Side-chain replacements in a minibinder against a MarR-type protein

A phenylalanine on a target helix, surrounded by leucines and phenylalanines of the starting binder, was the landmark of this site. The target was an HTH marR-type domain-containing protein from Eubacteriales, possibly a single domain of it, and the minibinder had 91 residues.

Target sequence: MLMNWRRLEHMTKYHEKMFRIMNQFRKLNISDMLPGISRMEYLTMLLAMKAEDDRRISVSELIKRACVKPSAISRTLRGLEQKGYVERVVNPEDRRNTYVVMTEEGIAIMQQAEKIMKDFSDAVGKRVDQEEGERLLCYLNDVYIAAQEEISCRKWKNRKENDDE

Starting binder sequence: MSEEIERAIERVRERVEATKEKNPHVADYGERLLRILEEARETQIKDPAAQAAIIALSALFLMLEPQEVDLAEFFVNLAEFFLKRAKERER

Predicted structure:
């Protein structure tokens, strides 16, 4: 049996809700609370701090792992250097290999950034009382229930198609 | 409900494995979230709103692009907050 227009409309409404919620979070611009650094600057320093050795990472590896255009990394590195948070280090034996190294000031600003993000998240959590948490549960539980119903509907539809011949 | 937390754990674990090499910062956020989910399961948090909120934040985390580190940090920190609050209320 074909899915009726009401079930198709319900599936579309749930998908729209999920995308709307995520898009609302994206519009919050949470990175604006970071201490004088952009989201790209935060990402760049995070990748440098997570590098295996001496908190340094090559520019080519940064571009690869950040999954952004090379021009975005170039602009970000200039800003970070100007602020004193990173340095470029060239290997004297191979001047084509440029590494980005965190300074002590860069490490300190990242610690401050992490604290600011933690404090913000805690403040948001304090605003969410028990009843508001239950409403969030209802939305996501509804998505789960709808998925179970659609799975069951498709199994039943397959059986009906076999029987209706 | 324990089936839903197991599914969330499985999906976050898969994301951690998929991102370890190319997006290690995503894997690190995922590992933090995995520990939160596992702790929520092991302590059998009786607050169903807290457990569902942690599961919901895990689902949102899985929707993120690798550069959305501000949202990743926010969702993981918020999941940790709900876990801690739920544990304090059960003492």
């Amino acid at each position: 049996m074909l899915m009726n227009w009401r079930r198709l409309e319900h599936m579309t409404k749930y998908h729209e809700k999920m995308f709307r919620i995520m898009n609302q979070f994206r519009k919050l611009n949470i990175s604006d609370m970071l201490p004088g650094i952009s989201r790209m600057e935060y990402l760049t320093m995070l990748l440098a701090m997570k590098a295996e050795d001496d908190r340094r990472i090559s520019v080519s590896e940064l571009i690869k792992r950040a999954c952004v255009k090379p021009s975005a990394i170039s602009r970000t590195l200039r800003g970070l250097e100007q602020k004193g948070y990173v340095e470029r280090v060239v290997n004297p034996e191979d001047r084509r290999n440029t590494y980005v190294v965190m300074t002590e000031e860069g490490i300190a600003i990242m610690q401050q950034a992490e604290k600011i993000m933690k404090d913000f998240s805690d403040a948001v959590g304090k605003r969410v009382d028990q009843e508001e948490g239950e409403r969030l549960l209802c939305y996501l539980n509804d998505v789960y229930i709808a998925a179970q119903e659609e799975i069951s509907c498709r199994k039943w539809k397959n059986r009906k198609e076999n029987d209706d011949e | 409900m324990s089936e839903e937390i197991e599914r969330a754990i499985e999906r976050v674990r898969e994301r951690v494995e998929a991102t370890k090499e190319k997006n290690p910062h995503v894997a690190d956020y995922g590992e933090r979230l995995l520990r939160i989910l596992e702790e929520a399961r092991e302590t059998q948090i009786k607050d169903p709103a807290a457990q569902a909120a942690i599961i919901a934040l895990s689902a949102l985390f899985l929707m993120l692009e690798p550069q959305e580190v501000d949202l990743a940090e926010f969702f993981v920190n918020l999941a940790e907050f709900f876990l801690k609050r739920a544990k304090e209320r059960e003492r």

That phenylalanine, F25, formed a nonpolar surface with the target's M22 and I30, bordered by charged residues such as R26 and R39. All structures and binding effects here were computed, not measured, and may be mistaken. Each candidate was built on and compared with the reference, the best design up to that point. Replacements always refer to the binder.

A59E, in helix 3, was expected to help. Alanine had made no lasting contact, whereas glutamate reached the target's Y14, resting against it and forming a hydrogen bond, as suits a carboxylate beside a tyrosine hydroxyl. The binder's M63 also gained contact with target F19. This candidate became the reference.

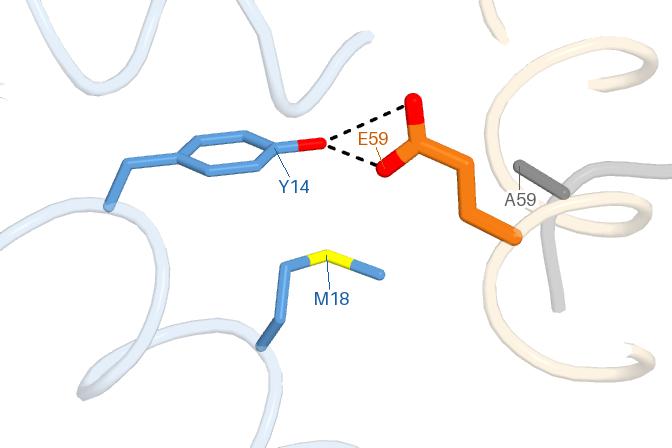
A59E beside target Y14 and M18, with the old side chain gray, the new one orange and target residues blue. Only one of the repeated predictions is pictured each time, with dashes for its possible hydrogen bonds; some don't hold up in repeat predictions, and the text doesn't count them.

A50L+R89F was predicted to be harmless but brought no gain, so the reference stood. Position 50 in helix 3 had no regular contact before or after. In helix 4, arginine 89 had only grazed target Q130, and phenylalanine found no partner. The binder's R85 lost its hydrogen bond to the backbone of target G125 at no apparent cost.

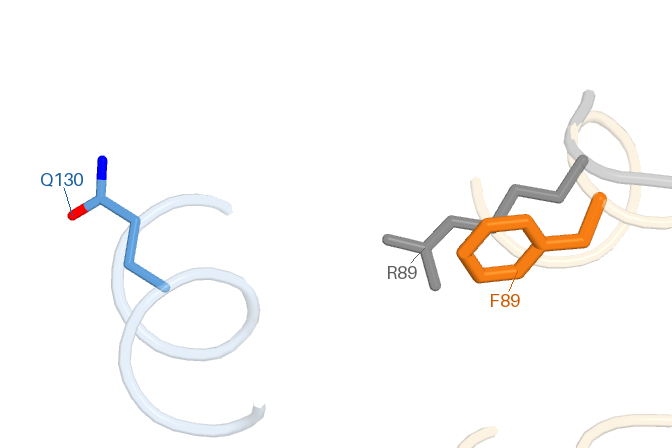
R89F with target Q130.

E21Q, in helix 1, left the score essentially unchanged and was not kept. Glutamate and glutamine both merely brushed the target's R65, probably too lightly for the charge to matter.

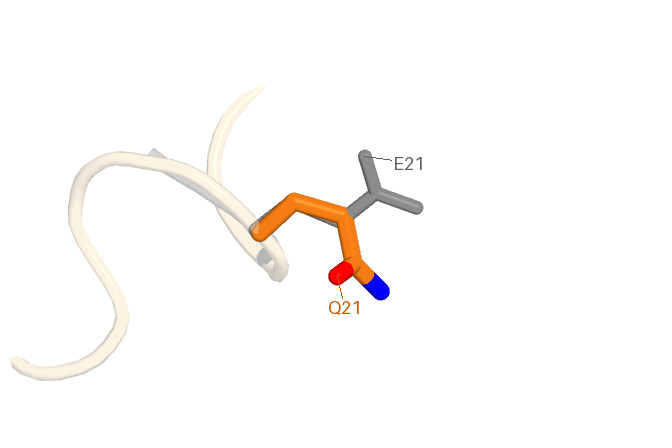
E21Q, with no target residue close enough to be drawn.

L60T+L78M was predicted to be highly damaging and was discarded. From helix 3, leucine 60 had covered target M18, I21, M22 and F25, while the shorter, polar threonine reached only M22. Methionine 78 in helix 4 actually sat more firmly on target S121 and V124 than leucine had. Lost nonpolar packing at 60 was thus the likelier cause, although the pair was not separated.

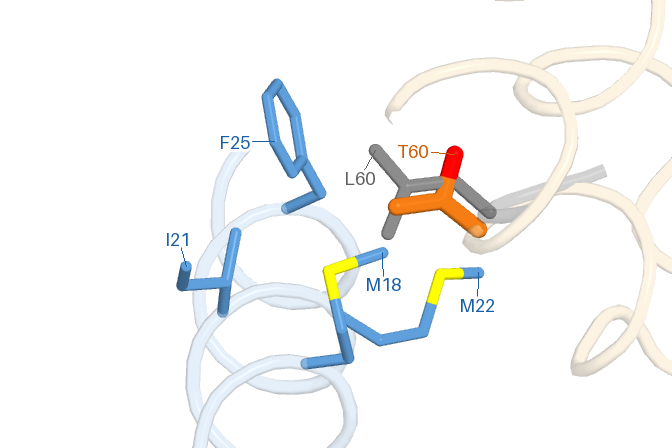
L60T with target M18, I21, M22 and F25.

With R7L+A53L+E59F+V69I, the binder was expected to be weaker, and the reference was retained. Positions 7 and 53 stayed out of contact, and isoleucine 69 in helix 4 touched target Y42 and L43 as valine had. Phenylalanine 59 gave up all contact with target Y14, a plausible reason for the decline. Elsewhere, binder E73 gained a hydrogen bond to target Y42 and binder F82 met target G125, while binder N77 left target K118.

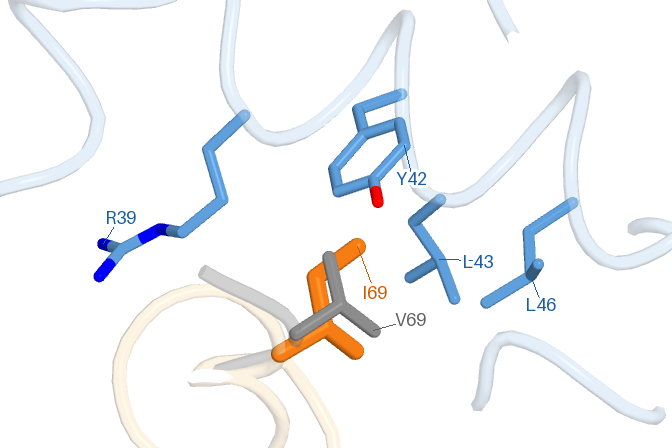
V69I with target R39, Y42, L43 and L46.

L71A+N77S, both in helix 4, was expected to hurt badly and was dropped. Leucine 71 had lain against target F25 and R26, and asparagine 77 against target K118 and S121. Shortening both may have removed support for the helix, but the candidate could not be placed reliably on the target, so its contacts and the share of each replacement remained unknown.

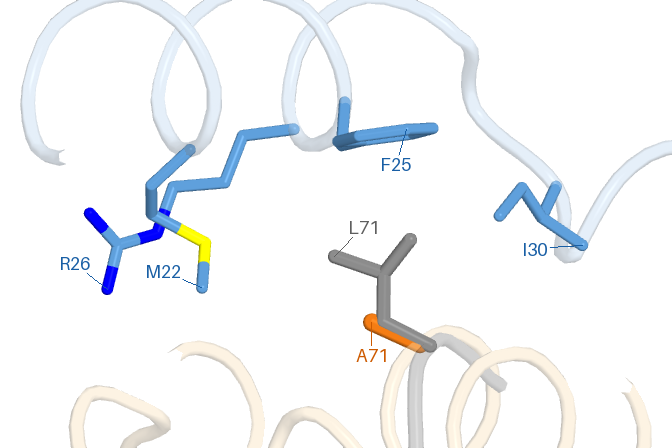
L71A with target M22, F25, R26 and I30.

D28N+E59F+L60V+F81Y was inferior by the score and was not adopted. Asparagine 28 in helix 2 still touched target K50 but lacked the charge for aspartate's salt bridge. Phenylalanine 59 again missed target Y14, and valine 60 kept target M18 and M22 but lost I21 and F25. Tyrosine 81 in helix 4 added a hydrogen bond to target D129, while binder R85 lost its bond to the target backbone. Any benefit from the tyrosine was presumably outweighed.

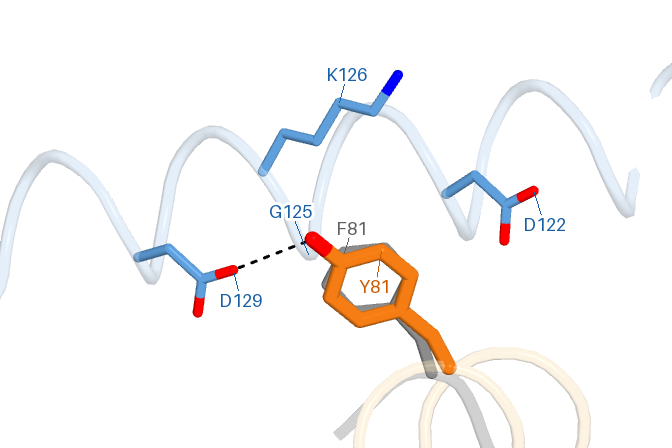
F81Y with target D122, G125, K126 and D129.

L64P+E68F, in the loop before helix 4, was predicted to be very harmful and went no further. Proline kept leucine's contact with target M22, but phenylalanine 68 traded a salt bridge with target R26 for packing on R39. The backbone hydrogen bond from binder M63 to R26 also disappeared. New contacts from binder K22 to target C67 and binder E73 to target Y42 did not compensate. The lost charge, a loop constrained by proline, or both could have been responsible.

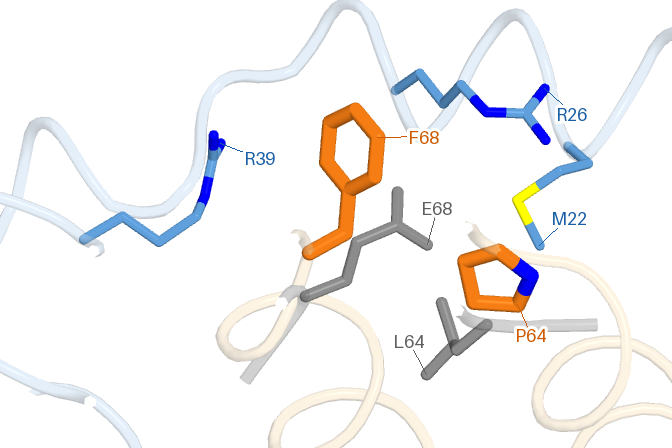
E68F and L64P with target M22, R26 and R39.

N23Q+E73S was predicted to be advantageous and became the reference. In the loop after helix 1, position 23 exchanged a hydrogen bond to the backbone of target R65 for packing on C67. In helix 4, glutamate 73 had leaned on target M117, while serine only skimmed M117 and S121. Binder L71 gained target I30, and binder F82 lost target V128. These mixed changes did not clearly explain the improvement.

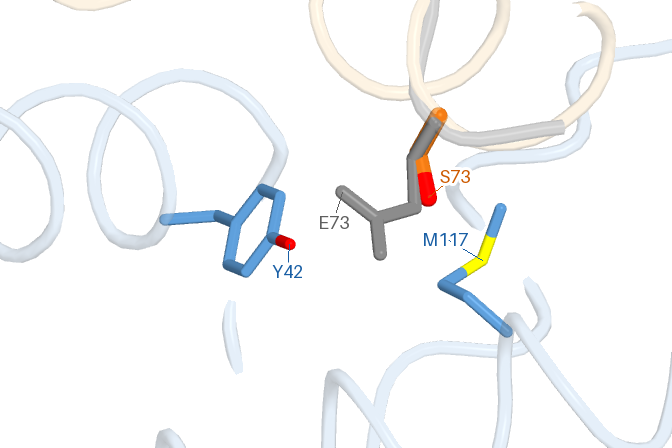
E73S with target Y42 and M117.

E59M was expected to hurt, and glutamate was retained. Methionine had comparable length but no carboxylate, and it neither bonded to target Y14 nor stayed against it. Made alone, this replacement suggested that the position needed a polar partner for the tyrosine, consistent with the alanine and phenylalanine results.

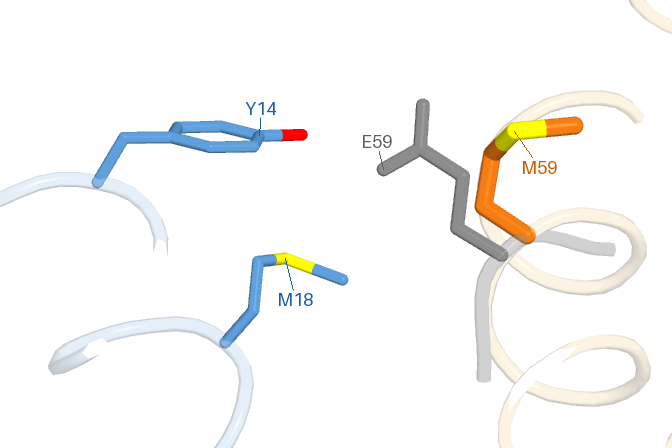
E59M with target Y14 and M18.

T19S+F81Y+K87L+E90M proved superior by the score and was carried forward as the reference. Positions 19, 87 and 90 had no persistent target contact in either form. Tyrosine 81 preserved phenylalanine's packing on target D122, G125 and K126, and its hydroxyl allowed a hydrogen bond to D129. Binder F82 regained target V128, and binder R85 swapped its bond to the G125 backbone for a salt bridge with target E132. The tyrosine was the most visible explanation, but it was never tested alone.

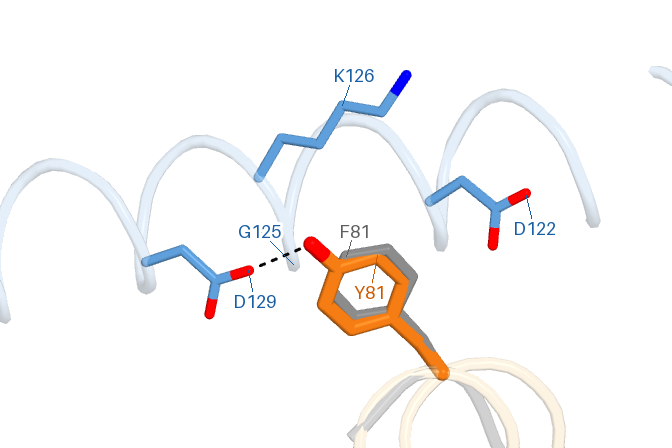
F81Y with target D122, G125, K126 and D129.

L78I was predicted to be tolerated, without benefit, and the reference stayed. Isoleucine settled on target S121 and V124, which leucine had only grazed, and binder Y81 gained a hydrogen bond to the backbone of target K126. Why these additions made no difference was not evident.

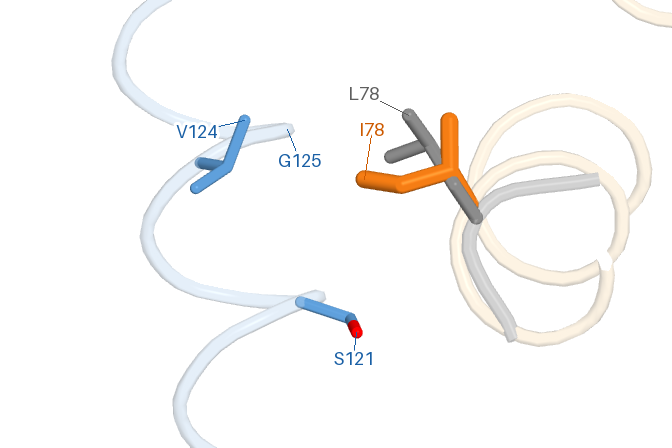
L78I with target S121, V124 and G125.

V69W was expected to give a weaker binder and was set aside. Valine had sat on target Y42, L43 and L46. Tryptophan lost L46 but spread onto S31, L34, R39 and M117 and formed a hydrogen bond to the R39 backbone. Meanwhile, binder D70 lost its packing on target I30. The bulky ring may have disturbed the neighbouring fit despite touching more of the target.

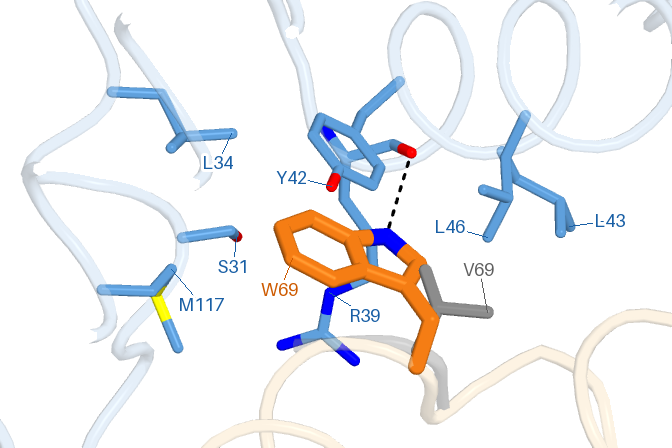
V69W with target S31, L34, R39, Y42, L43, L46 and M117.

For H25G+L60T+D70T+F82M, the predicted harm was large, and none was kept. Histidine 25 in helix 2 had rested on target L43, L46 and L47, a patch that glycine hardly reached. Threonine 60 again retained only target M22. Threonine 70 in helix 4 touched target S31, L34 and Y42 but lacked aspartate's salt bridge with R39 and hydrogen bond to the S31 backbone. Methionine 82 preserved contact with target V128. With several losses at once, no single replacement could be blamed.

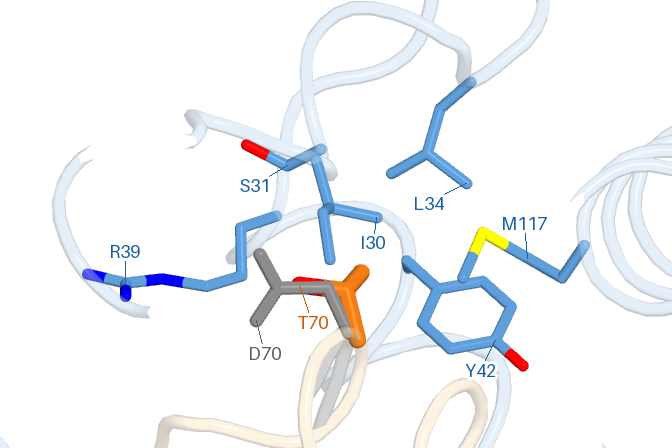
D70T with target I30, S31, L34, R39, Y42 and M117.

V69I+Y81H scored as inferior and was not adopted. Isoleucine 69 kept target Y42 and L43 but exchanged L46 for R39. Histidine 81 formed hydrogen bonds to target D129 and the G125 backbone, yet lost the packing on D122 and K126. New salt bridges, from binder E80 to target K118 and binder R89 to target E132, did not rescue it. Lost packing at either position may have been the cause.

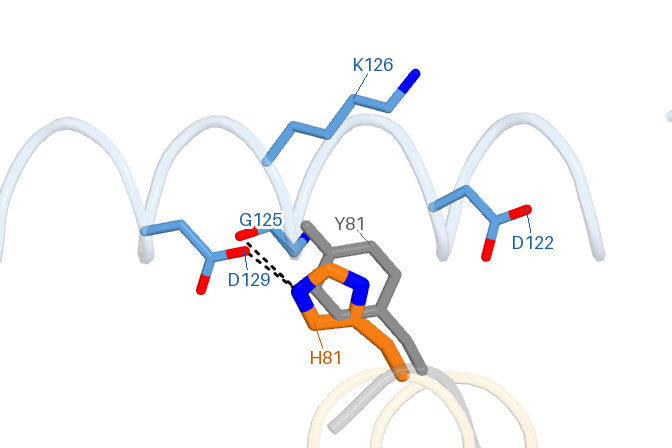
Y81H with target D122, G125, K126 and D129.

The best design overall carried T19S+N23Q+A59E+E73S+F81Y+K87L+E90M. It was far superior to the start by the score, and its interface was predicted with confidence.

Final binder sequence: MSEEIERAIERVRERVEASKEKQPHVADYGERLLRILEEARETQIKDPAAQAAIIALSELFLMLEPQEVDLASFFVNLAEYFLKRALERMR

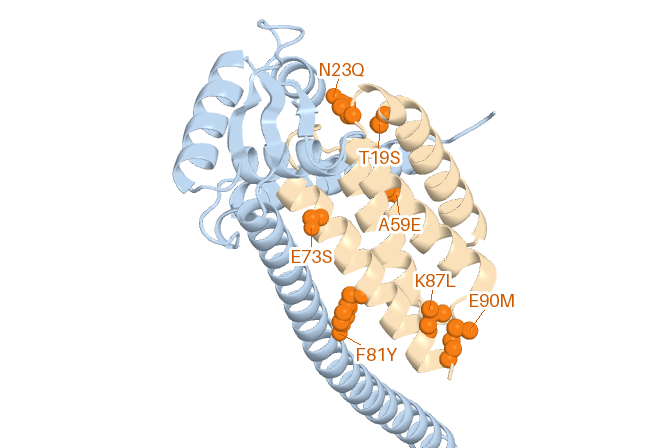
The whole final complex, with the target pale blue, the binder pale orange and side chains that differ from the start as orange spheres.

The predictions favored a nonpolar core, with binder L60, L71, F74 and F75 around target F25 and binder M63 and L64 on target M22, although M63, F74 and F75 were never varied. Compact valine suited position 69 against target Y42, L43 and L46, with binder H25 covering the same leucines. Around this core, the favored design placed E59 on target Y14, Y81 on target D129, and acidic D28, E68 and D70 opposite target K50, R26 and R39. Of these polar pairings, only that at 59 was tested in isolation.

The predictions argued against a nonpolar residue at 59 and tryptophan at 69. Less directly, since these came in combinations, they argued against shrinking positions 25, 60, 71, 77 or 81, removing the acidic partners, or placing proline at 64. Extra contacts alone did not ensure stronger predicted binding.